Fitting a minibinder to the Bsp6I restriction endonuclease

This site on Bsp6I, a restriction endonuclease from Bacillota, poses a mixed chemical problem. It offers a strand edge with backbone groups available for hydrogen bonding, aromatic and aliphatic side chains to be covered, and acidic and basic residues close beside them. A binder has to shield the oily parts from water while leaving the polar groups either paired or wet.

The target sequence: MIVNNMLLKLPEGDFYSEVLTFGNEDLTSLASIYKNWRNLCDELENIGARKVNLPEGLSESAFCLAKGMVRLTKSISGANTSFDAYDPNEERGNNRIQIKACSILPDLTSFGPKSEWDRIFFVDFYREGNWDGTFDVYEINTNDVYNHKVNATQTLREQQL

The starting minibinder, 86 residues long: MKFSKRELFLLDLIGERAEEAIREFRAGEISEDEMKRRLRRAARLTLRVRGINAERFLIDNMIPEDDNAEVDAELEELDKEYRAAQ

A model of the two together, with the target as the first chain:
């Protein structure tokens, strides 16, 4: 992981700001964090205790490494920096990234307005209970809001997806 | 957003699978972990019906894998049910 300065092209303007950049040197650390998280969850389950939630630092860092994106280290005066990551390979208006780490089911029913981010991704480390060292990434299209129709159908049956 | 007749049919079938998993868990026929596994698969199929694809990565090397083949095969079986009901 490298801390460096990068020109960020945000809707509010251009900002030269500090970012965290992930590379191949981080693979061993992320794999170790994943293994430790899984082992902790397994040990807790062995004594009948609740599993530990997926650490946000693991999911966001793994996502950024896999997708070649960066994280901000601090807020920027004069810009909304509520997004989770920045894509340096995209243009202004398409480079502010929201990351949602789903631990059980994708929650597609309550995405907020896009006023603070351009693209949103789900990151799933649970993979139907298959803890095999993989994770899935989904890009959600905001026009894929199916909520009212599917929820109405499935609410009549007391279940949501 | 409007959904096709096919999409609504497939989403109904997927929803019925999710409801069945919950009923079987409440009846003591499957474990909580098995119910959650089935619910996660149903959610994955729902995303796939909506055209949302997974990109899978190995944590050890971050090399992407195509993970859609198994889900696509399962969705094709559901699509056969749709076509047969037409």
């Amino acid at each position: 992981m490298i801390v460096n300065n990068m020109l960020l092209k945000l809707p509010e303007g251009d900002f030269y700001s500090e970012v965290l950049t992930f590379g191949n040197e981080d693979l061993t650390s992320l794999a170790s964090i994943y293994k430790n998280w899984r082992n902790l969850c397994d040990e807790l389950e062995n004594i009948g205790a609740r599993k530990v939630n997926l650490p946000e630092g693991l999911s966001e860092s793994a996502f950024c490494l896999a997708k070649g994106m960066v994280r901000l280290t601090k807020s920027i005066s004069g810009a909304n920096t509520s997004f989770d990551a920045y894509d340096p390979n995209e243009e202004r208006g398409n480079n502010r990234i929201q990351i949602k780490a789903c631990s059980i089911l994708p929650d597609l029913t309550s995405f907020g307005p896009k006023s603070e981010w351009d693209r949103i991704f789900f990151v799933d480390f649970y993979r139907e209970g298959n803890w095999d060292g993989t994770f899935d990434v989904y890009e959600i299209n905001t026009n894929d809001v199916y909520n009212h129709k599917v929820n109405a159908t499935q609410t009549l049956r007391e279940q949501q997806l | 957003m409007k959904f096709s007749k096919r999409e609504l049919f497939l989403l109904d079938l997927i929803g019925e699978r999710a409801e069945e998993a919950i009923r079987e868990f409440r009846a003591g026929e499957i474990s909580e972990d098995e119910m959650k596994r089935r619910l996660r698969r149903a959610a994955r199929l729902t995303l796939r019906v909506r055209g949302i694809n997974a990109e899978r990565f190995l944590i050890d090397n971050m090399i992407p894998e195509d993970d859609n083949a198994e889900v696509d095969a399962e969705l094709e079986e559901l699509d056969k049910e749709y076509r047969a009901a037409q």

All the structures and binding effects described here are computed, and none has been measured.

In the starting model, a short binder strand pairs with the target's, joining the backbones of binder Glu55 and Phe57 to target Val137 and Phe135. Binder Ile59 and Met62 lie against target Phe135 and nearby helices, while the binder's second helix presents several arginines to the target. Each variant below is ranked against the incumbent, the best design so far, and its substitutions are carried forward only if it takes that place.

The first variant has phenylalanine in place of Ile52 and tryptophan in place of Glu55, and its predicted binding is far weaker. In the incumbent, loop residue Ile52 rests on target Tyr138 and Ile140, while Glu55 adds a salt bridge with target Lys67 to its backbone pairing. The variant cannot be placed on the target with confidence, so its contacts are unknown. Lost charge pairing or added bulk could be responsible, and neither substitution can be blamed alone. Both are dropped.

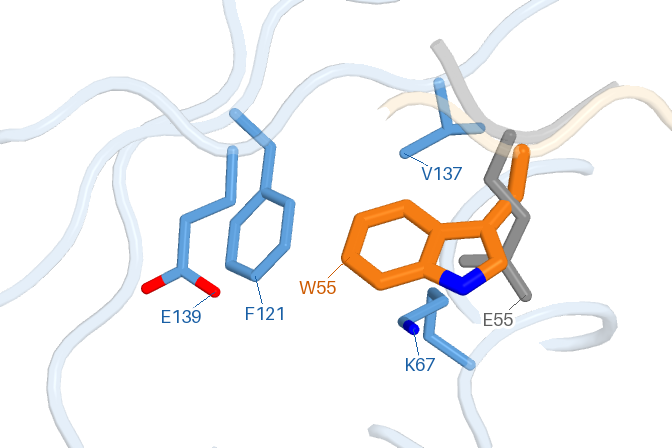
Tryptophan in place of Glu55, with the old side chain in gray, the new one in orange, and target Lys67, Phe121, Val137 and Glu139 in blue. Each close-up shows one of several predicted models, with close polar atoms joined by dashes; the text counts only contacts that most of the models share.

With histidine in place of Arg41, predicted binding is essentially unchanged. The arginine, on the second helix, lies against target Glu128 and forms a salt bridge with it. Histidine keeps the contact and makes a hydrogen bond instead, which suggests that a polar partner can serve here without a full positive charge. The incumbent keeps Arg41.

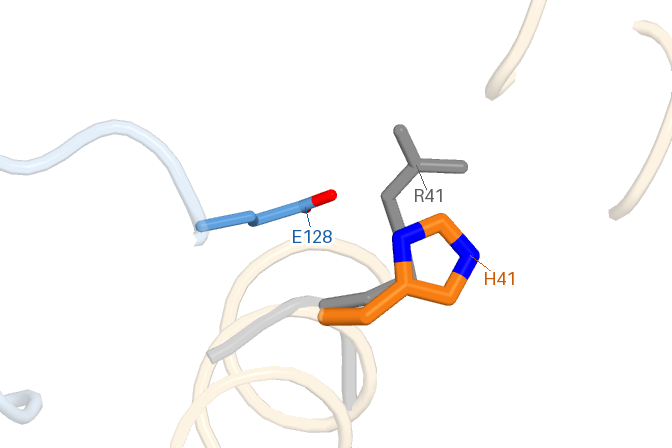
Histidine in place of Arg41, beside target Glu128.

Leucine in place of Ala43 comes together with threonine in place of Leu58, and predicted affinity rises. On the second helix, Ala43 only grazes target Leu105, whereas the longer leucine settles against target Pro106. Strand position 58 has only a marginal contact with target Gly133 and Thr134 before and after. Elsewhere, binder Arg40 gains a contact with target Arg127, while binder Ile22 and Ile59 lose theirs with target Gln159 and Tyr34, respectively. Better nonpolar packing at 43 is a plausible cause, but the gain belongs to the pair. This variant becomes the incumbent.

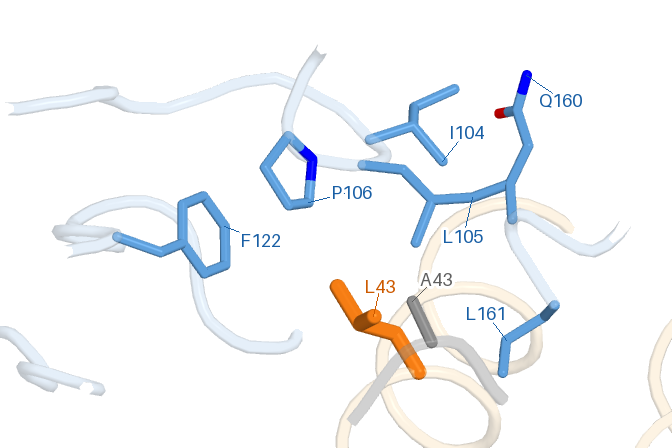
Leucine in place of Ala43, among target Ile104, Leu105, Pro106 and Phe122.

Phenylalanine in place of Arg56 makes predicted affinity fall sharply. This strand arginine touches target Thr134 and Arg127 and forms a salt bridge with target Asp136. Although phenylalanine removes a positive charge from beside Arg127, no reliable bound arrangement emerges. A rigid, nonpolar ring probably suits this charged neighbourhood poorly, and Arg56 stays.

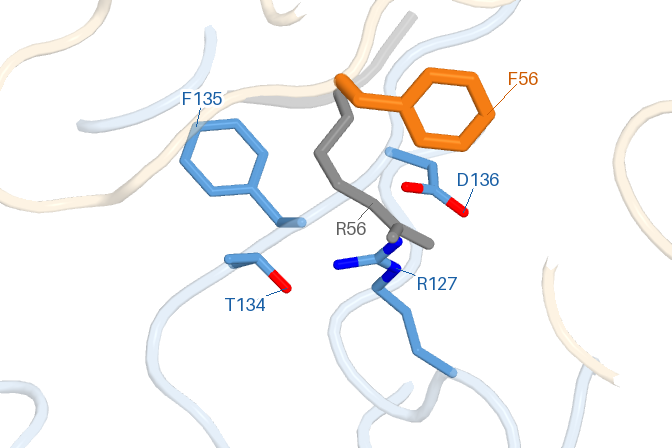
Phenylalanine in place of Arg56, with target Arg127, Thr134, Phe135 and Asp136.

The variant with serine in place of Arg40 is expected to be a much stronger binder. In the incumbent, this second-helix arginine lies against target Ile104, Tyr126 and Arg127 and pairs with target Asp124. Serine gives up that salt bridge, sits against target Tyr126 and Glu128, and hydrogen bonds to the Glu128 backbone. Its neighbours gain as well: binder Arg37 makes a backbone hydrogen bond with Tyr126, and binder Arg44 forms a salt bridge with Glu128. The small side chain seems to let the helix seat better against this target loop, so a substitution should be read through its neighbours' contacts as well as its own. Ser40 is carried forward.

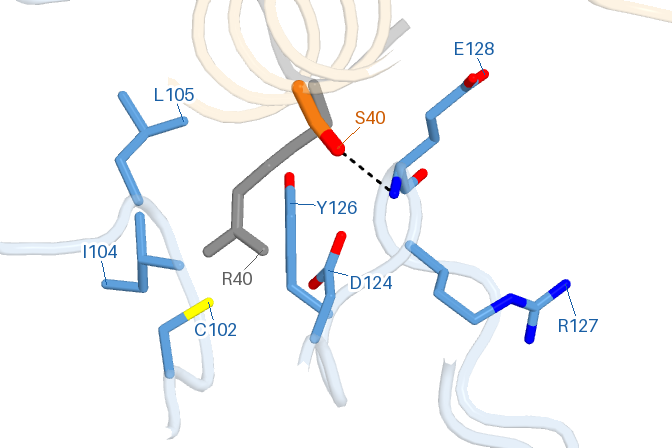
Serine in place of Arg40, with target Ile104, Asp124, Tyr126, Arg127 and Glu128.

Valine in place of Ile22 leaves predicted binding about the same. Neither residue holds a steady contact with the target from this position on the first helix, so shortening the side chain by a carbon probably has little to affect. Ile22 remains.

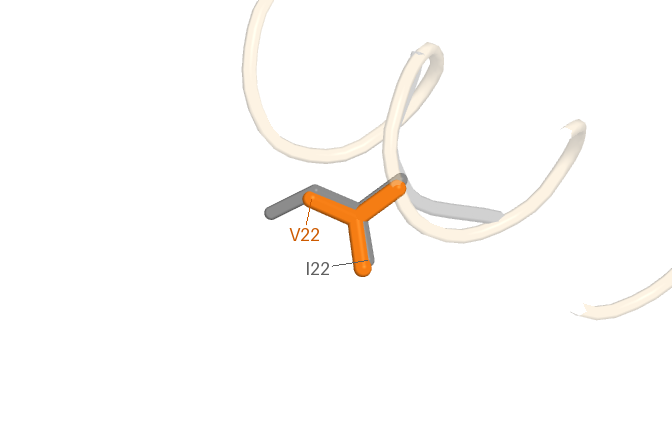
Valine in place of Ile22, with no target residue near enough to be drawn.

When leucine stands in place of Ala18, predicted affinity hardly moves. The larger side chain, like the alanine, finds no lasting partner from the first helix. A contact between binder Lys36 and target Tyr126 disappears without evident cost, and the incumbent stands.

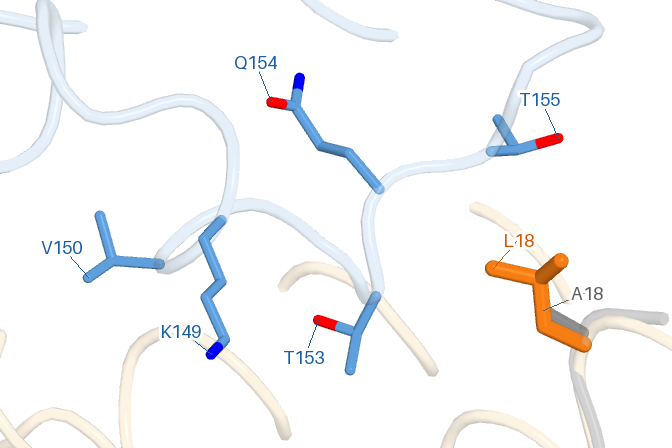
Leucine in place of Ala18, shown with target Lys149, Val150 and Thr153.

With phenylalanine in place of Leu47, predicted binding is effectively unchanged. From the second helix, leucine already covers target Phe122 and Tyr138. The ring keeps these and also reaches target Leu108 and Ile140. This hydrophobic patch appears to accept either side chain, and touching more residues need not make a better design. Leu47 is retained.

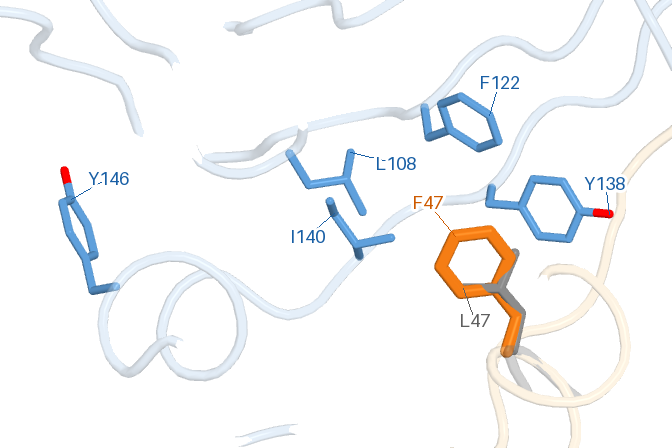
Phenylalanine in place of Leu47, among target Leu108, Phe122, Tyr138 and Ile140.

Phenylalanine in place of Ala18 gives about the same predicted affinity. Unlike alanine or leucine, the ring reaches the target, at Ala152. Since all three side chains rank alike, this position probably lies at the fringe of the interface, where a small nonpolar contact is worth little. The alanine stays.

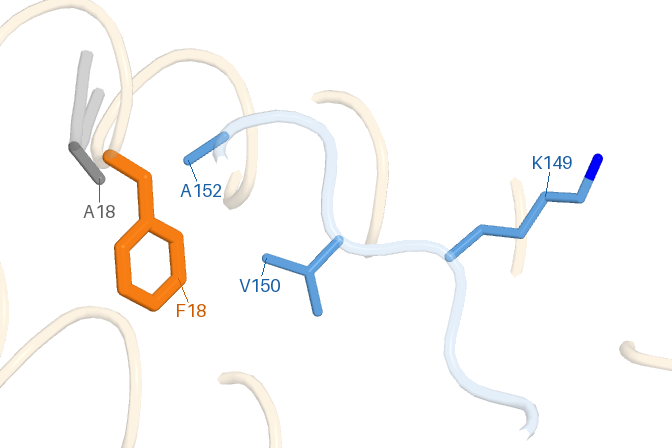
Phenylalanine in place of Ala18, with target Lys149, Val150 and Ala152.

With serine in place of Arg50, predicted binding is stronger. The second-helix arginine forms a salt bridge with target Asp144, whereas serine merely brushes target Val145. Meanwhile binder Phe3 gains a contact with Asp144, and binder Leu11 with target His148. An exposed salt bridge often earns little, because both charges must shed water and a flexible side chain must be held still. Removing this one may leave room for neighbouring parts of the binder to approach. The variant becomes the incumbent.

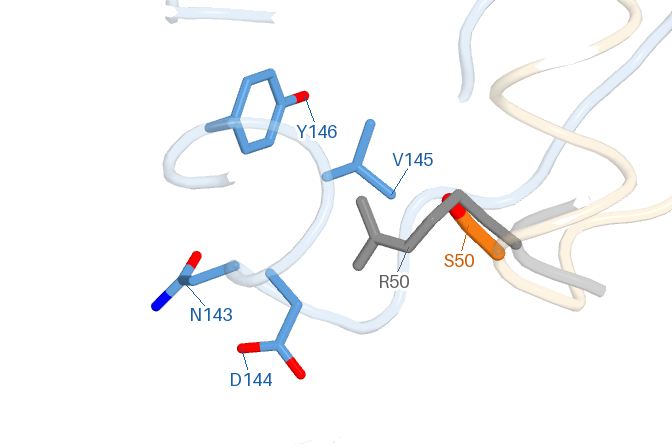
Serine in place of Arg50, beside target Asn143, Asp144, Val145 and Tyr146.

Glycine in place of Asp67 improves predicted binding. The aspartate, in a binder loop, holds its negative charge near target Asp136, while glycine is uncharged and scarcely meets that residue. Relief of repulsion is the likely reason, though glycine's backbone freedom may also help. The gain comes despite the loss of contacts from binder Phe3 to target Asp144 and from binder Arg56 to target Arg127. Gly67 joins the incumbent.

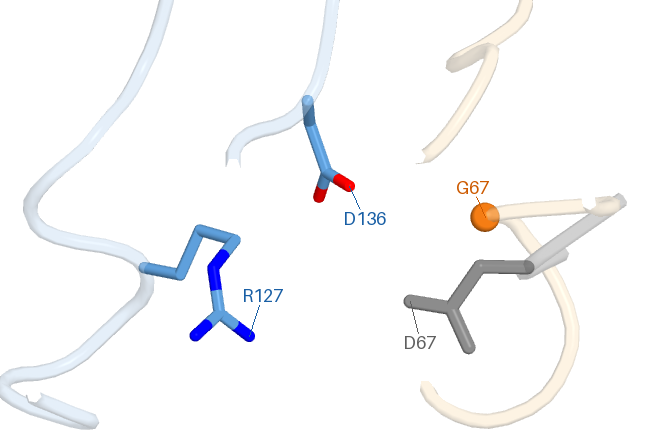
Glycine in place of Asp67, with target Arg127 and Asp136.

Arginine in place of Ile52, combined with lysine in place of Arg56, leaves predicted affinity level. Arg52 loses the isoleucine's contact with target Tyr138, keeps target Ile140, and reaches target Asn141 and Asp144, forming a salt bridge with the latter. Lys56 lies against target Thr134 and Arg127 but lacks the arginine's salt bridge to target Asp136. Contacts also shift between the second helix and the target loop around Pro106. Gains and losses may cancel, or both substitutions may be mild. Either way, the Asp136 bridge is dispensable in this combination, so its loss may not be the whole explanation for the phenylalanine result at 56. Neither substitution is kept.

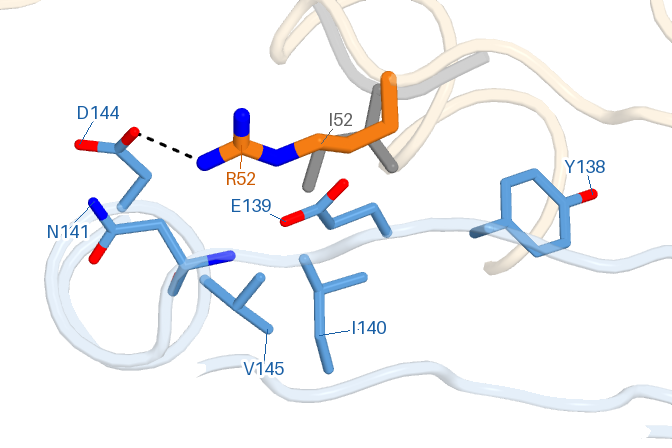
Arginine in place of Ile52, with target Tyr138, Ile140, Asn141 and Asp144.

A variant with glutamine in place of Met1 and arginine in place of Ala73 is expected to bind about as well as the incumbent. Either residue at the start of the chain only skims target Asp144, and position 73, on the third helix, has no stable contact in either form. Elsewhere, binder Arg44 gains a salt bridge with target Asp136 and binder Ile59 meets target Phe125, but binder Glu74 comes near the like charge of target Glu128. These shifts bring no clear net benefit, and the pair is set aside.

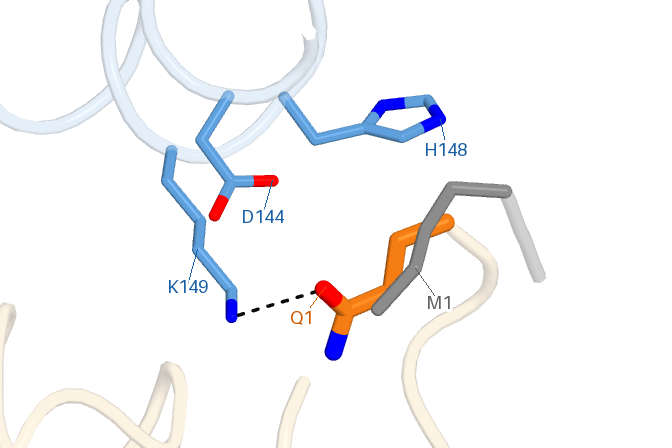
Glutamine in place of Met1, with target Asp144, His148 and Lys149.

With phenylalanine in place of Asn61 and tyrosine in place of Gly67, predicted binding is greatly reduced. Both loop positions make only glancing contact before and after, 61 with target Leu27 and 67 with target Asp136, so the contacts do not explain the result. Asparagine and glycine can adopt backbone shapes that other residues find costly, and replacing either might disturb the loop. The incumbent keeps both.

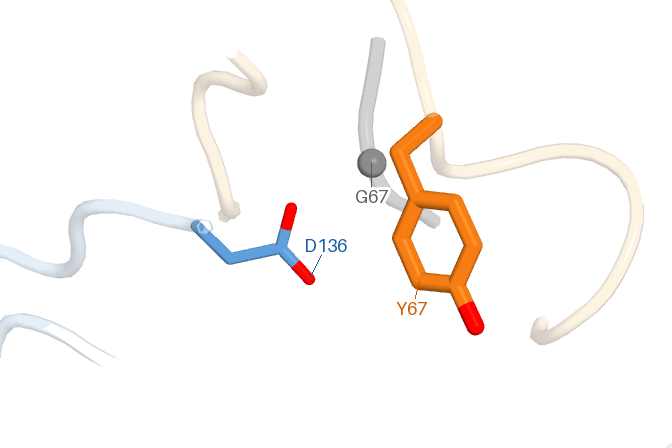
Tyrosine in place of Gly67, near target Asp136.

Leucine in place of Phe3, together with alanine in place of Leu78, makes no appreciable difference to predicted binding. In the binder's opening loop, leucine leans on target His148 as the ring does, while position 78 on the third helix has no steady partner either way. New contacts join binder Ala18 to target Leu156, binder Ser50 to target Lys149, and binder Arg26 to the backbone of target Gln159. They apparently add little, and the incumbent holds.

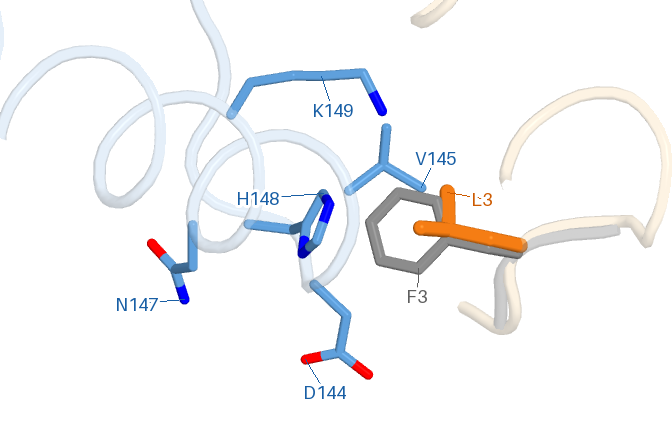
Leucine in place of Phe3, with target Asp144, His148 and Lys149.

For asparagine in place of Asp60, predicted affinity is about the same. Both side chains sit in a loop at the very edge of contact with target Leu27 and Ala31. Those residues are uncharged, which may be why removing this negative charge brings no benefit. Asp60 stays.

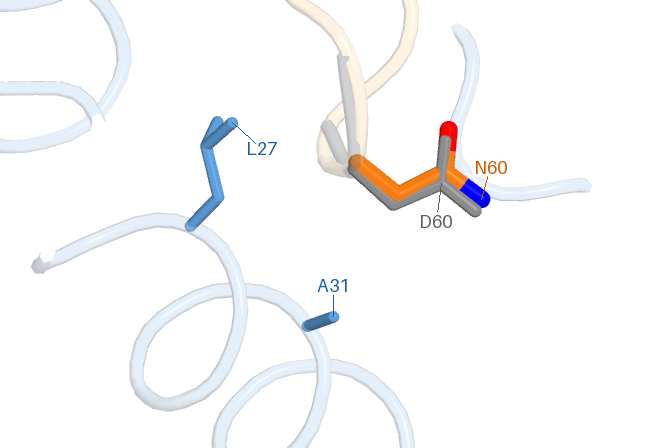
Asparagine in place of Asp60, near target Leu27 and Ala31.

Asparagine in place of Phe3 leaves predicted binding practically unchanged. The ring's contact with target His148 is lost, and the small polar side chain finds no steady replacement. Taken with the leucine variant, this suggests that packing at position 3 contributes little. The incumbent retains Phe3.

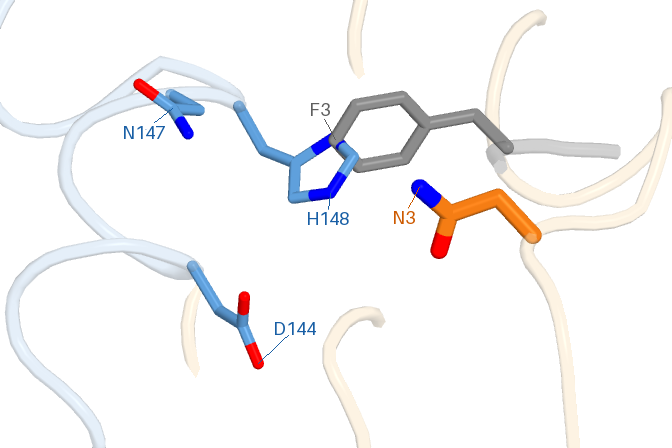
Asparagine in place of Phe3, with target Asp144, Asn147 and His148.

With alanine in place of Gly15, predicted affinity holds steady. Neither residue keeps a contact with the target from the first helix, although binder Leu43 gains one with target Leu105. Alanine generally favours a helix more than glycine does, but any such benefit does not show in the ranking, and the substitution is not kept.

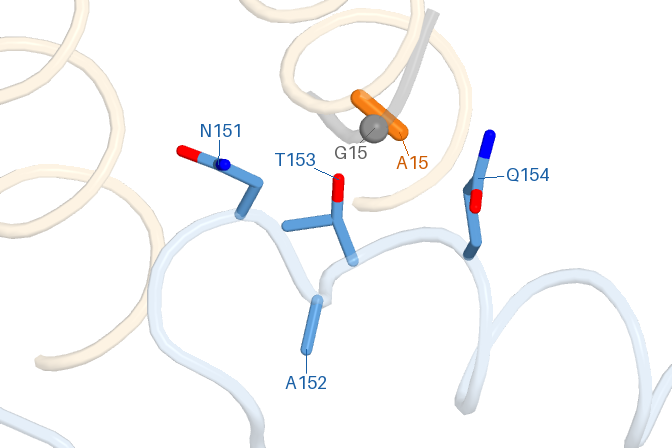
Alanine in place of Gly15, shown with target Asn151, Ala152, Thr153 and Gln154.

The best design overall carries Ser40, Leu43, Ser50, Thr58 and Gly67. Its predicted binding is far stronger than that of the starting design, and its interface is modelled with confidence.

Its sequence: MKFSKRELFLLDLIGERAEEAIREFRAGEISEDEMKRRLSRALRLTLRVSGINAERFTIDNMIPEDGNAEVDAELEELDKEYRAAQ

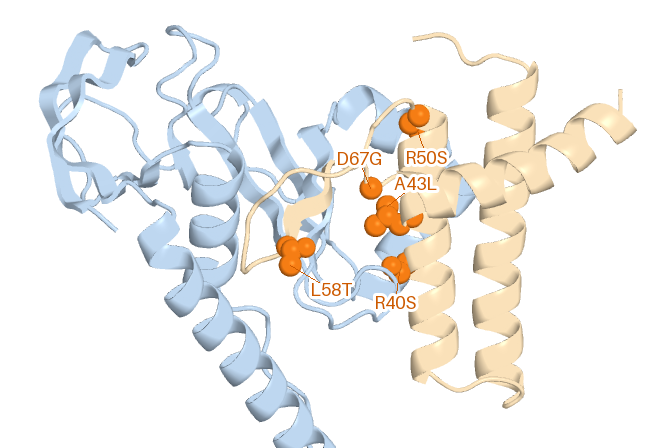
The whole final complex, with the target in pale blue, the binder in pale orange, and the side chains that differ from the start as orange spheres.

For this target, the predictions favour a binder that pairs a strand with target Phe135 and Val137 and surrounds that pairing with hydrophobic side chains. Binder Phe57, Ile59 and Met62 cover target Phe135 and the adjoining helices, although no variant tests them. Binder Leu47 and Ile52 cover the patch around target Tyr138, where phenylalanine serves equally at 47. Binder Leu43, favoured in company with Thr58, extends the packing to target Pro106 and Phe122. Around this core, the favoured design has glutamate at 55 facing target Lys67, a flexible basic residue at 56, and polar partners for target Glu128 at 41 and 44.

The predictions also favour small side chains at particular binder positions: serine over arginine at 40 and 50, even at the price of a salt bridge, and glycine over aspartate at 67, beside target Asp136. They argue against phenylalanine at 56 and against the paired aromatic substitutions at 52 and 55 or at 61 and 67. The substitutions tried at fringe positions such as 3, 15, 18, 22 and 60 make little difference to predicted binding.